The target was an XRE-family HTH domain transcriptional regulator from an unclassified Butyrivibrio.

Target sequence: MNITEEIGNRVRFYRKEKNLSQEELALQSDLHPSYIGQLERGVKTPSVNTIYKITKTLDISMSDFMKNIETIDTAEDSYAMKSYLLIEQETAHDQRAIFEIVEKILSMRPKKPNQ

Starting binder: SYSFYANATPEQRAELRELFGDEIVGDLANGMDDDEQDDAVEEKLGPEALELFDELRDRHFDEYKAARAQ

Predicted structure:
């Protein structure tokens, strides 16, 4: 199962928990019914802005909606996202400290092939 | 609340019957879940029919919104 399919499954799950039809979700999030259907079936990959509109309508935070999504095959290949999710939980002070460590590590490693 | 078939005008329902047939329209009239409608159309009538079905869902939706905004 890829991330597009998992996002669609979660939208359907939370929509049904709220007892909303696809049309009602579309109306409340200013999207089209066909788009909601395509998204839920995993045919369309939504933008972050679209996910935000939907999660706001479903009264779930973006953080909770995306929780553990990295455990699917696509999420396992995305250490950039895993790193972001770990760092965002920290204070601004600690985020700065982590950034400086990462920056130092990257400056010390061999250069990538031609940029 | 809005529903594709329940809010359809007599003219729109007649168009749905002409395009998709009595079995599909009967399922809609009996309250088939939104989740199942797309699968049923594609399975029974094929992917081209599903594209048209989705186009009509959006058109009816847009018309409903426009009429209520007056």
């Amino acid at each position: 199962m890829n991330i597009t399919e998992e996002i669609g499954n979660r939208v359907r799950f939370y929509r049904k928990e709220k007892n909303l039809s696809q049309e009602e979700l579309a109306l409340q999030s200013d999207l089209h019914p066909s788009y909601i259907g395509q998204l839920e079936r995993g045919v369309k990959t939504p933008s972050v802005n679209t996910i935000y509109k939907i999660t706001k309508t479903l009264d779930i935070s973006m953080s909770d909606f995306m929780k553990n999504i990295e455990t699917i095959d696509t999420a396992e290949d995305s250490y950039a996202m895993k790193s972001y999710l770990l760092i965002e939980q920290e204070t601004a002070h600690d985020q700065r400290a982590i950034f400086e460590i990462v920056e130092k590590i990257l400056s010390m490693r061999p250069k990538k092939p031609n940029q | 609340s809005y529903s594709f078939y329940a809010n359809a005008t007599p003219e729109q329902r007649a168009e749905l019957r002409e395009l998709f047939g009595d079995e599909i329209v009967g399922d809609l009239a009996n309250g088939m879940d939104d989740d199942e409608q797309d699968d049923a159309v594609e399975e029974k009538l094929g992917p081209e029919a599903l594209e048209l079905f989705d186009e009509l869902r959006d058109r009816h939706f847009d018309e409903y919104k426009a009429a209520r905004a007056q």

All structures and effects on binding described here were predicted by computation, not measured in a laboratory.

## F61I+D62S

In the binder's fourth helix, F61 lay against target A26, L27, H32 and P33, while D62 hydrogen-bonded to H32. The variant's predicted engagement with the target faded sharply, and the starting design remained the parent sequence. No reliable complex emerged; losing either the broad ring or the hydrogen bond could have been responsible.

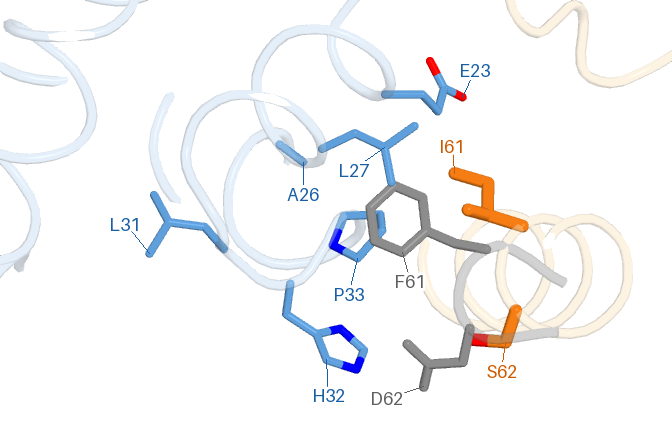
F61I+D62S near target A26, L27, H32 and P33, with old side chains gray, new ones orange and target residues blue. Dashes in these pictures mark polar contacts in a single prediction; the text goes by what most predictions agree on, which may be fewer bonds.

## S1D+R57F

The binder's S1 hydrogen-bonded to target E24, and R57, in helix 4, contacted Q22 and P33 and formed a salt bridge with E23. Predicted affinity fell far below that of the parent sequence, and the binder could not be placed with confidence. Both mutations plausibly suited these glutamates poorly, one adding negative charge and the other removing positive charge.

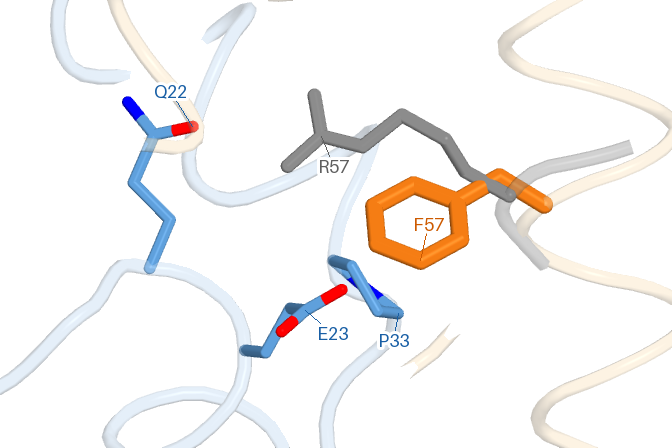
R57F beside target Q22, E23 and P33.

## F4H+F61L

F4, in the binder's N-terminal loop, only grazed target E23, whereas F61 covered the patch around L27. Together the mutations greatly impaired modelled binding, leaving no dependable pose. I suspect leucine could not replace the flat ring, although F4H was not separately excluded.

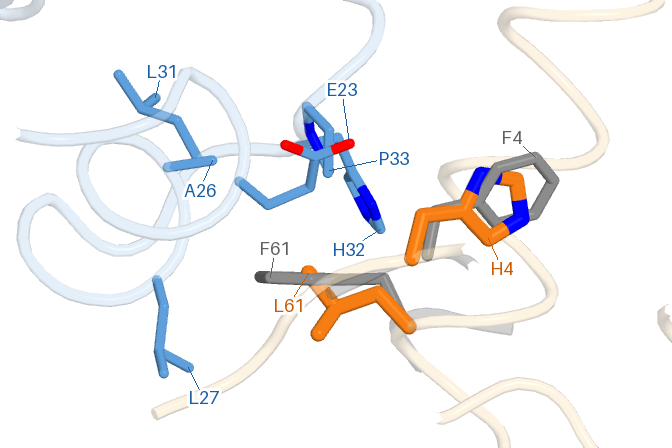
F4H+F61L with target E23, A26, L27, H32 and P33.

## D34Y+D38S

In binder helix 3, D34 hydrogen-bonded to the backbone of target Q22 but sat near the like-charged E23, and D38 paired with R41. Predicted engagement intensified, and this variant became the parent sequence.

Y34 spread across target Q22, E23, P33 and S34, hydrogen-bonding to the S34 backbone, while S38 made no lasting contact. The binder's D35 gained a salt bridge to R41 and lost one to K16, and F4's backbone bonded to E23. Relief of charge repulsion may have outweighed the loss of D38's ion pair.

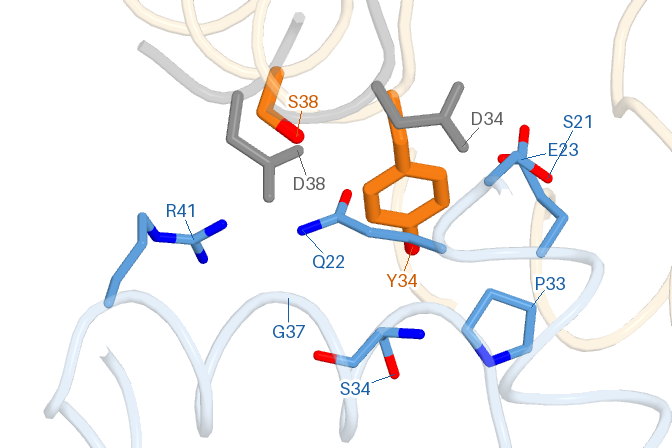
D34Y+D38S with target Q22, E23, P33, S34 and R41.

## Y2F+K65R

The binder's Y2 rested on target E23, and K65, in helix 4, lay along L27 and paired with D30. Predicted affinity decreased, so the parent sequence stayed. Both replacements kept the same partners, leaving the decline unexplained by the contacts.

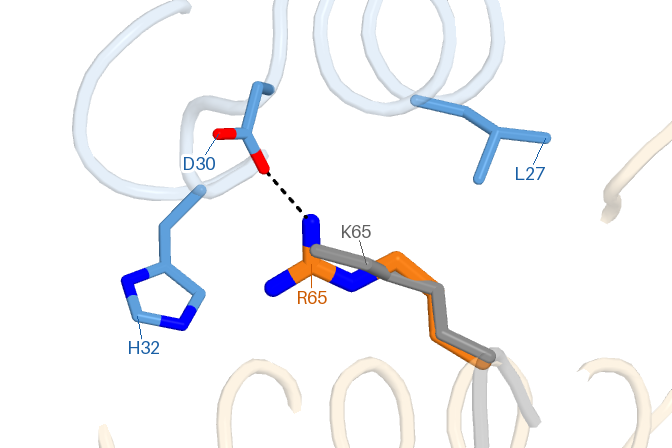
K65R near target L27, D30 and H32.

## F4I+D35W

The binder's F4 reached target E23 through its backbone, and D35 formed salt bridges with R12 and R41, close to E40. These mutations severely impaired predicted binding, and no credible pose remained. A bulky, neutral indole in place of a carboxylate between arginines seemed the likelier cause.

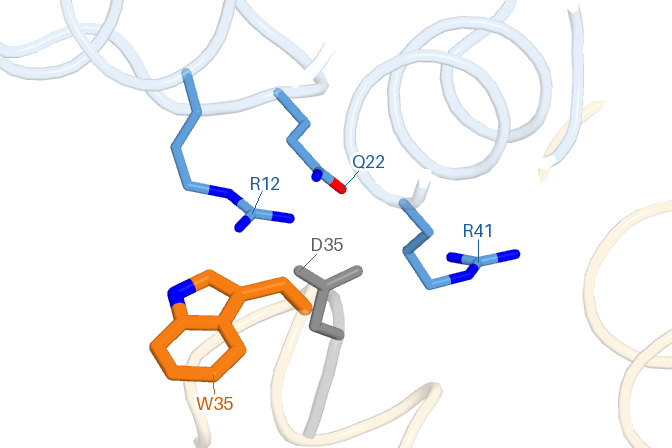
D35W with target R12, Q22 and R41.

## F61K+K65A

Binder F61 and K65 both leaned on target L27, with K65 also pairing with D30. Modelled engagement faded steeply, and the binder's position became uncertain. The variant put a charge where a largely nonpolar patch had been covered and removed a salt bridge, either of which could have been costly.

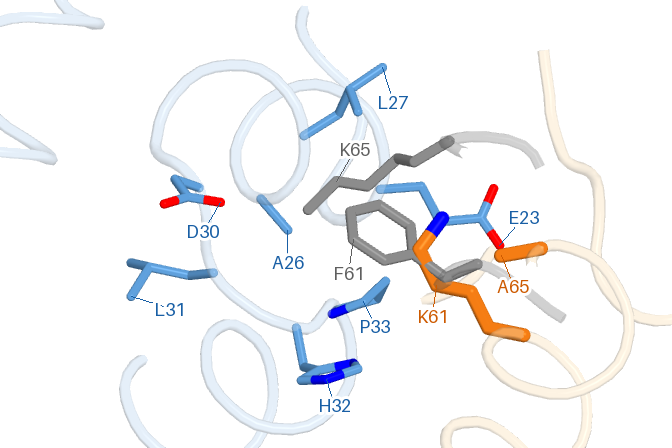
F61K+K65A near target A26, L27, D30, H32 and P33.

## F4Y+F61I

Here the binder's F4, backbone-bonded to target E23, changed along with F61, which sat over A26 through P33. Predicted affinity dropped far below the parent sequence's, without a trustworthy complex. Isoleucine had now fared badly alongside different mutations, suggesting that its branched shape fitted this surface poorly.

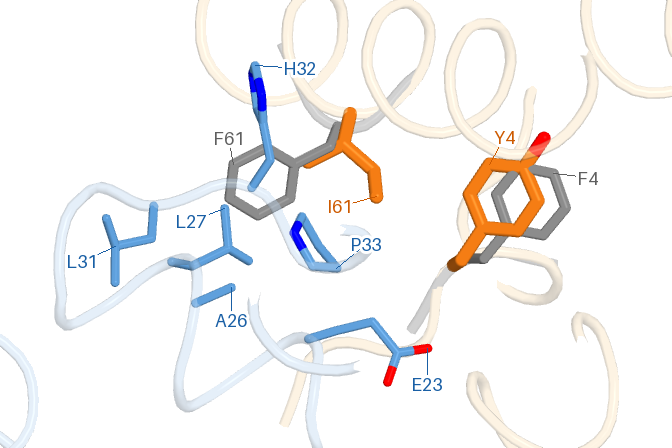
F4Y+F61I with target E23, A26, L27, H32 and P33.

## F4N+F61Y

The same binder positions, facing target E23 and the L27 patch, now took asparagine and tyrosine. The pair greatly weakened predicted binding and gave no settled pose. Tyrosine kept the ring, so its hydroxyl may have lacked room or a partner, though F4N could also have contributed.

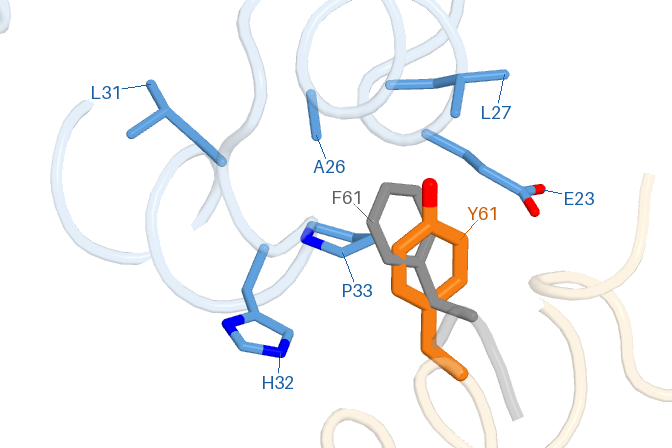
F61Y near target A26, L27, H32 and P33.

## Y34Q+R68K

The binder's Y34 spanned target Q22, E23, P33 and S34, while R68, late in helix 4, had no persistent contact. Predicted engagement strengthened, and both mutations entered the parent sequence.

Q34 nestled against target Q22 and P33 and hydrogen-bonded to the P33 backbone, and the binder's R57 regained contact with P33. A slimmer neutral amide may have let the surfaces settle together. K68 still made no steady contact, but an indirect contribution remained possible.

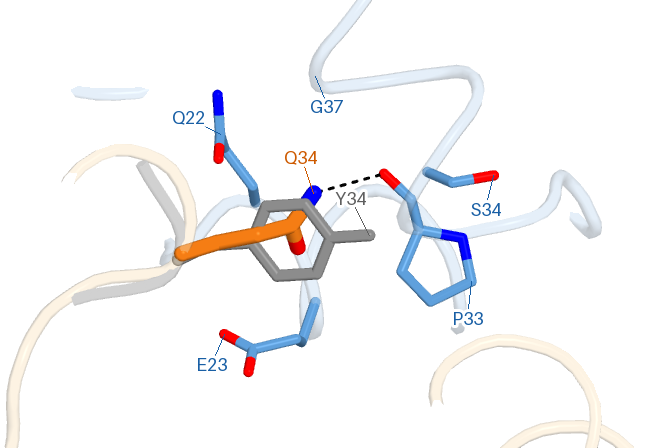
Y34Q among target Q22, E23, P33 and S34.

## S38D+L56A

Neither S38, in binder helix 3, nor L56, in helix 4, consistently touched the target. Predicted affinity increased, making this variant the parent sequence. D38 restored the salt bridge to target R41, while A56 stayed out of contact. The recovered ion pair was the simplest explanation, although it was not isolated from L56A.

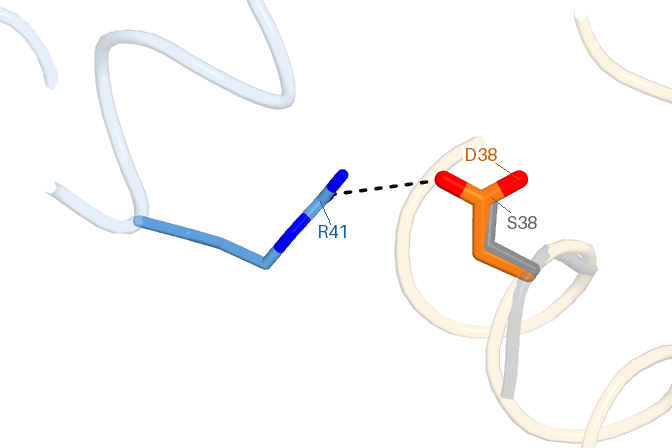
S38D beside target R41, with the old binder superimposed on the new pose.

## Y2F+D62Y

Binder Y2 brushed target S21, E23, E24 and L27, and D62 hydrogen-bonded to H32. The mutations badly impaired modelled binding, and no convincing complex formed. Y2F had preserved a pose in an earlier background, so suspicion fell mainly on replacing the compact carboxylate at 62 with a large ring.

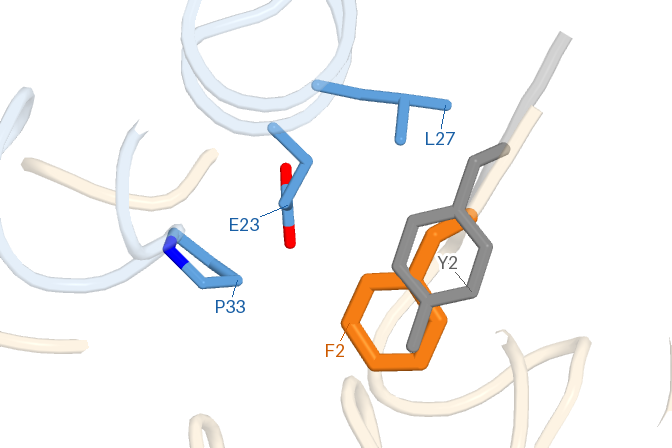
Y2F near target E23, L27 and P33.

## S1K+F4R

In the binder's N-terminal loop, S1 touched target E24 and F4's backbone bonded to E23. Predicted engagement faded, and the parent sequence was retained. Both contacts persisted, and binder Q34 gained a hydrogen bond to target Q22, so the contacts did not explain the loss. Neither added positive charge formed a salt bridge with the nearby glutamates.

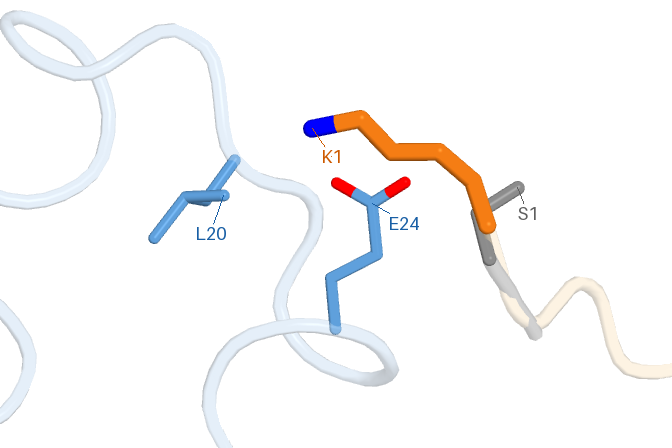
S1K near target L20 and E24.

## D35Q+R57F

The binder's D35 bridged target R12 and R41 and hydrogen-bonded to Q22, while R57 paired with E23 and lay against P33. Predicted affinity fell far below the parent sequence's, with no reliable placement. Removing complementary charges from both helices probably cost too much, though their shares could not be separated.

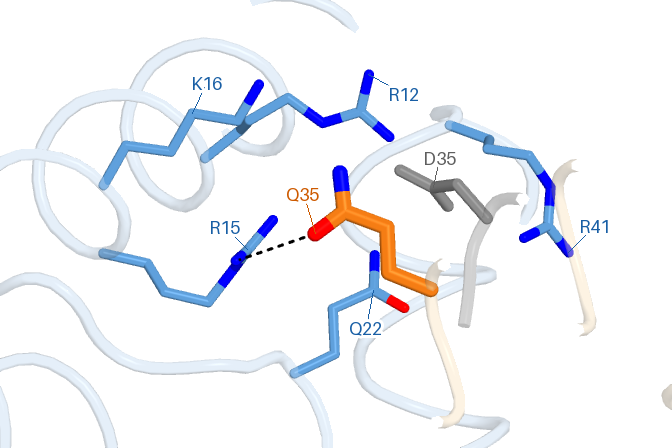
D35Q with target R12, R15, K16, Q22 and R41.

## F4V+D35E

Binder F4 held its backbone bond to target E23, and D35 sat between R12 and R41. These mutations had essentially no effect on predicted binding, and the parent sequence was kept.

V4 rested against E23, while E35 paired with R12 and R15 and touched Q22. The binder's Y2 gained contacts with target E24 and L27 as S1 let go of E24, and Q34 bonded to Q22. This basic patch apparently accepted either acid, and the ring at position 4 looked dispensable.

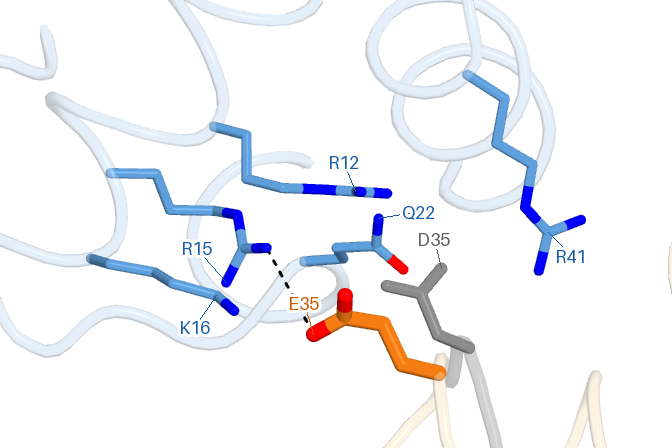
D35E with target R12, R15, K16, Q22 and R41.

## Q34N+D54L

The binder's Q34 reached the backbone of target P33, and D54, in helix 4, lay against target S34. Modelled engagement faded drastically, leaving the pose unresolved. Asparagine may have been too short for the backbone bond, or leucine unsuited to the polar surface at S34.

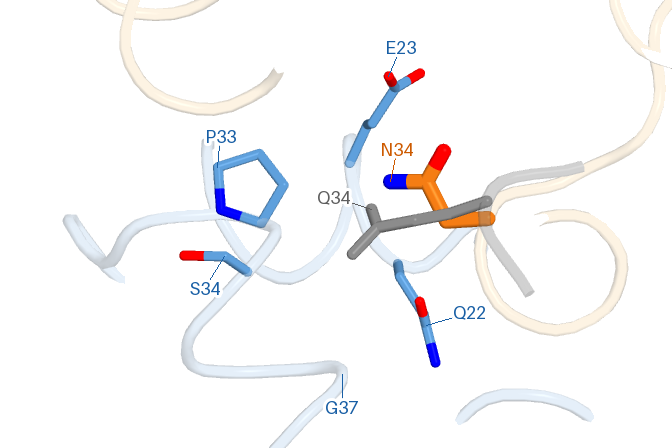
Q34N among target Q22, E23, P33 and S34.

## D54H+R57Q

Binder D54 touched target S34, and R57 paired with E23 alongside P33. Predicted affinity decreased greatly relative to the parent sequence. H54 reached target S34 and Q38, but Q57 only skimmed E23, P33 and S34. The binder's Q34 traded its bond to the P33 backbone for one involving Q22. As with R57F, losing the salt bridge was a plausible cause.

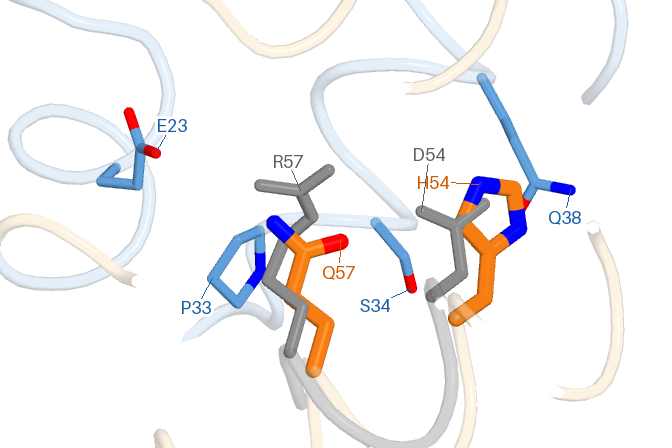
D54H+R57Q with target E23, P33, S34 and Q38.

## Q34D+D62E

The binder's Q34 contacted target Q22 and P33, and D62 both rested against and hydrogen-bonded to H32. The mutations strongly impaired predicted binding, so the parent sequence stood.

D34 shifted toward target S21 and Q22, again close to E23, and E62 kept only the hydrogen bond to H32. The binder's D35 swapped its R41 salt bridge for one with K16, and K65 lost target D30. Renewed repulsion at 34 fitted the earlier results, although the longer E62 may also have disturbed helix 4.

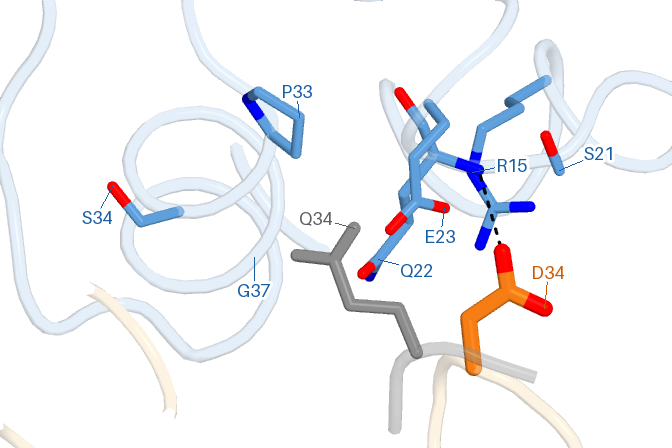
Q34D among target S21, Q22, E23 and P33.

## What the target favors

The best design came from the S38D+L56A variant and differed from the start by D34Q+L56A+R68K. Its predicted binding was far better, and its interface was modelled with confidence.

Final binder: SYSFYANATPEQRAELRELFGDEIVGDLANGMDQDEQDDAVEEKLGPEALELFDEARDRHFDEYKAAKAQ

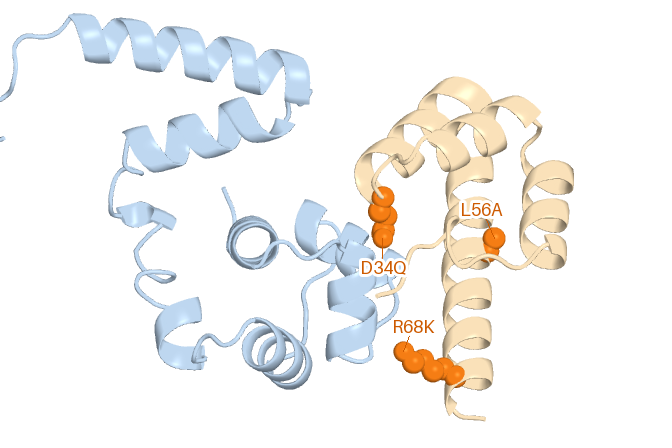
The final complex, with the target pale blue, the binder pale orange and side chains that differ from the start as orange spheres.

Because mutations came in pairs, individual preferences remain inferences. Along binder helix 4, the predictions favor phenylalanine at 61 over target A26, L27, L31, H32 and P33, arginine at 57 for E23, aspartate at 62 for H32, and lysine at 65 for L27 and D30. D54 and D58 met target S34, and D58 also touched H32, but D58 was never varied.

In binder helix 3, they favor a neutral residue with enough reach at 34, best of all glutamine, an acid at 35 facing the target's arginines, and aspartate at 38 for R41. The N-terminal loop made lighter contacts with target E23 and E24, and nothing tried there brought a predicted gain.

The predictions argue against negative charge at binder position 34, neutral replacements at 35 or 57, lengthening or removing the aspartate at 62, and exchanging F61, even for leucine or tyrosine.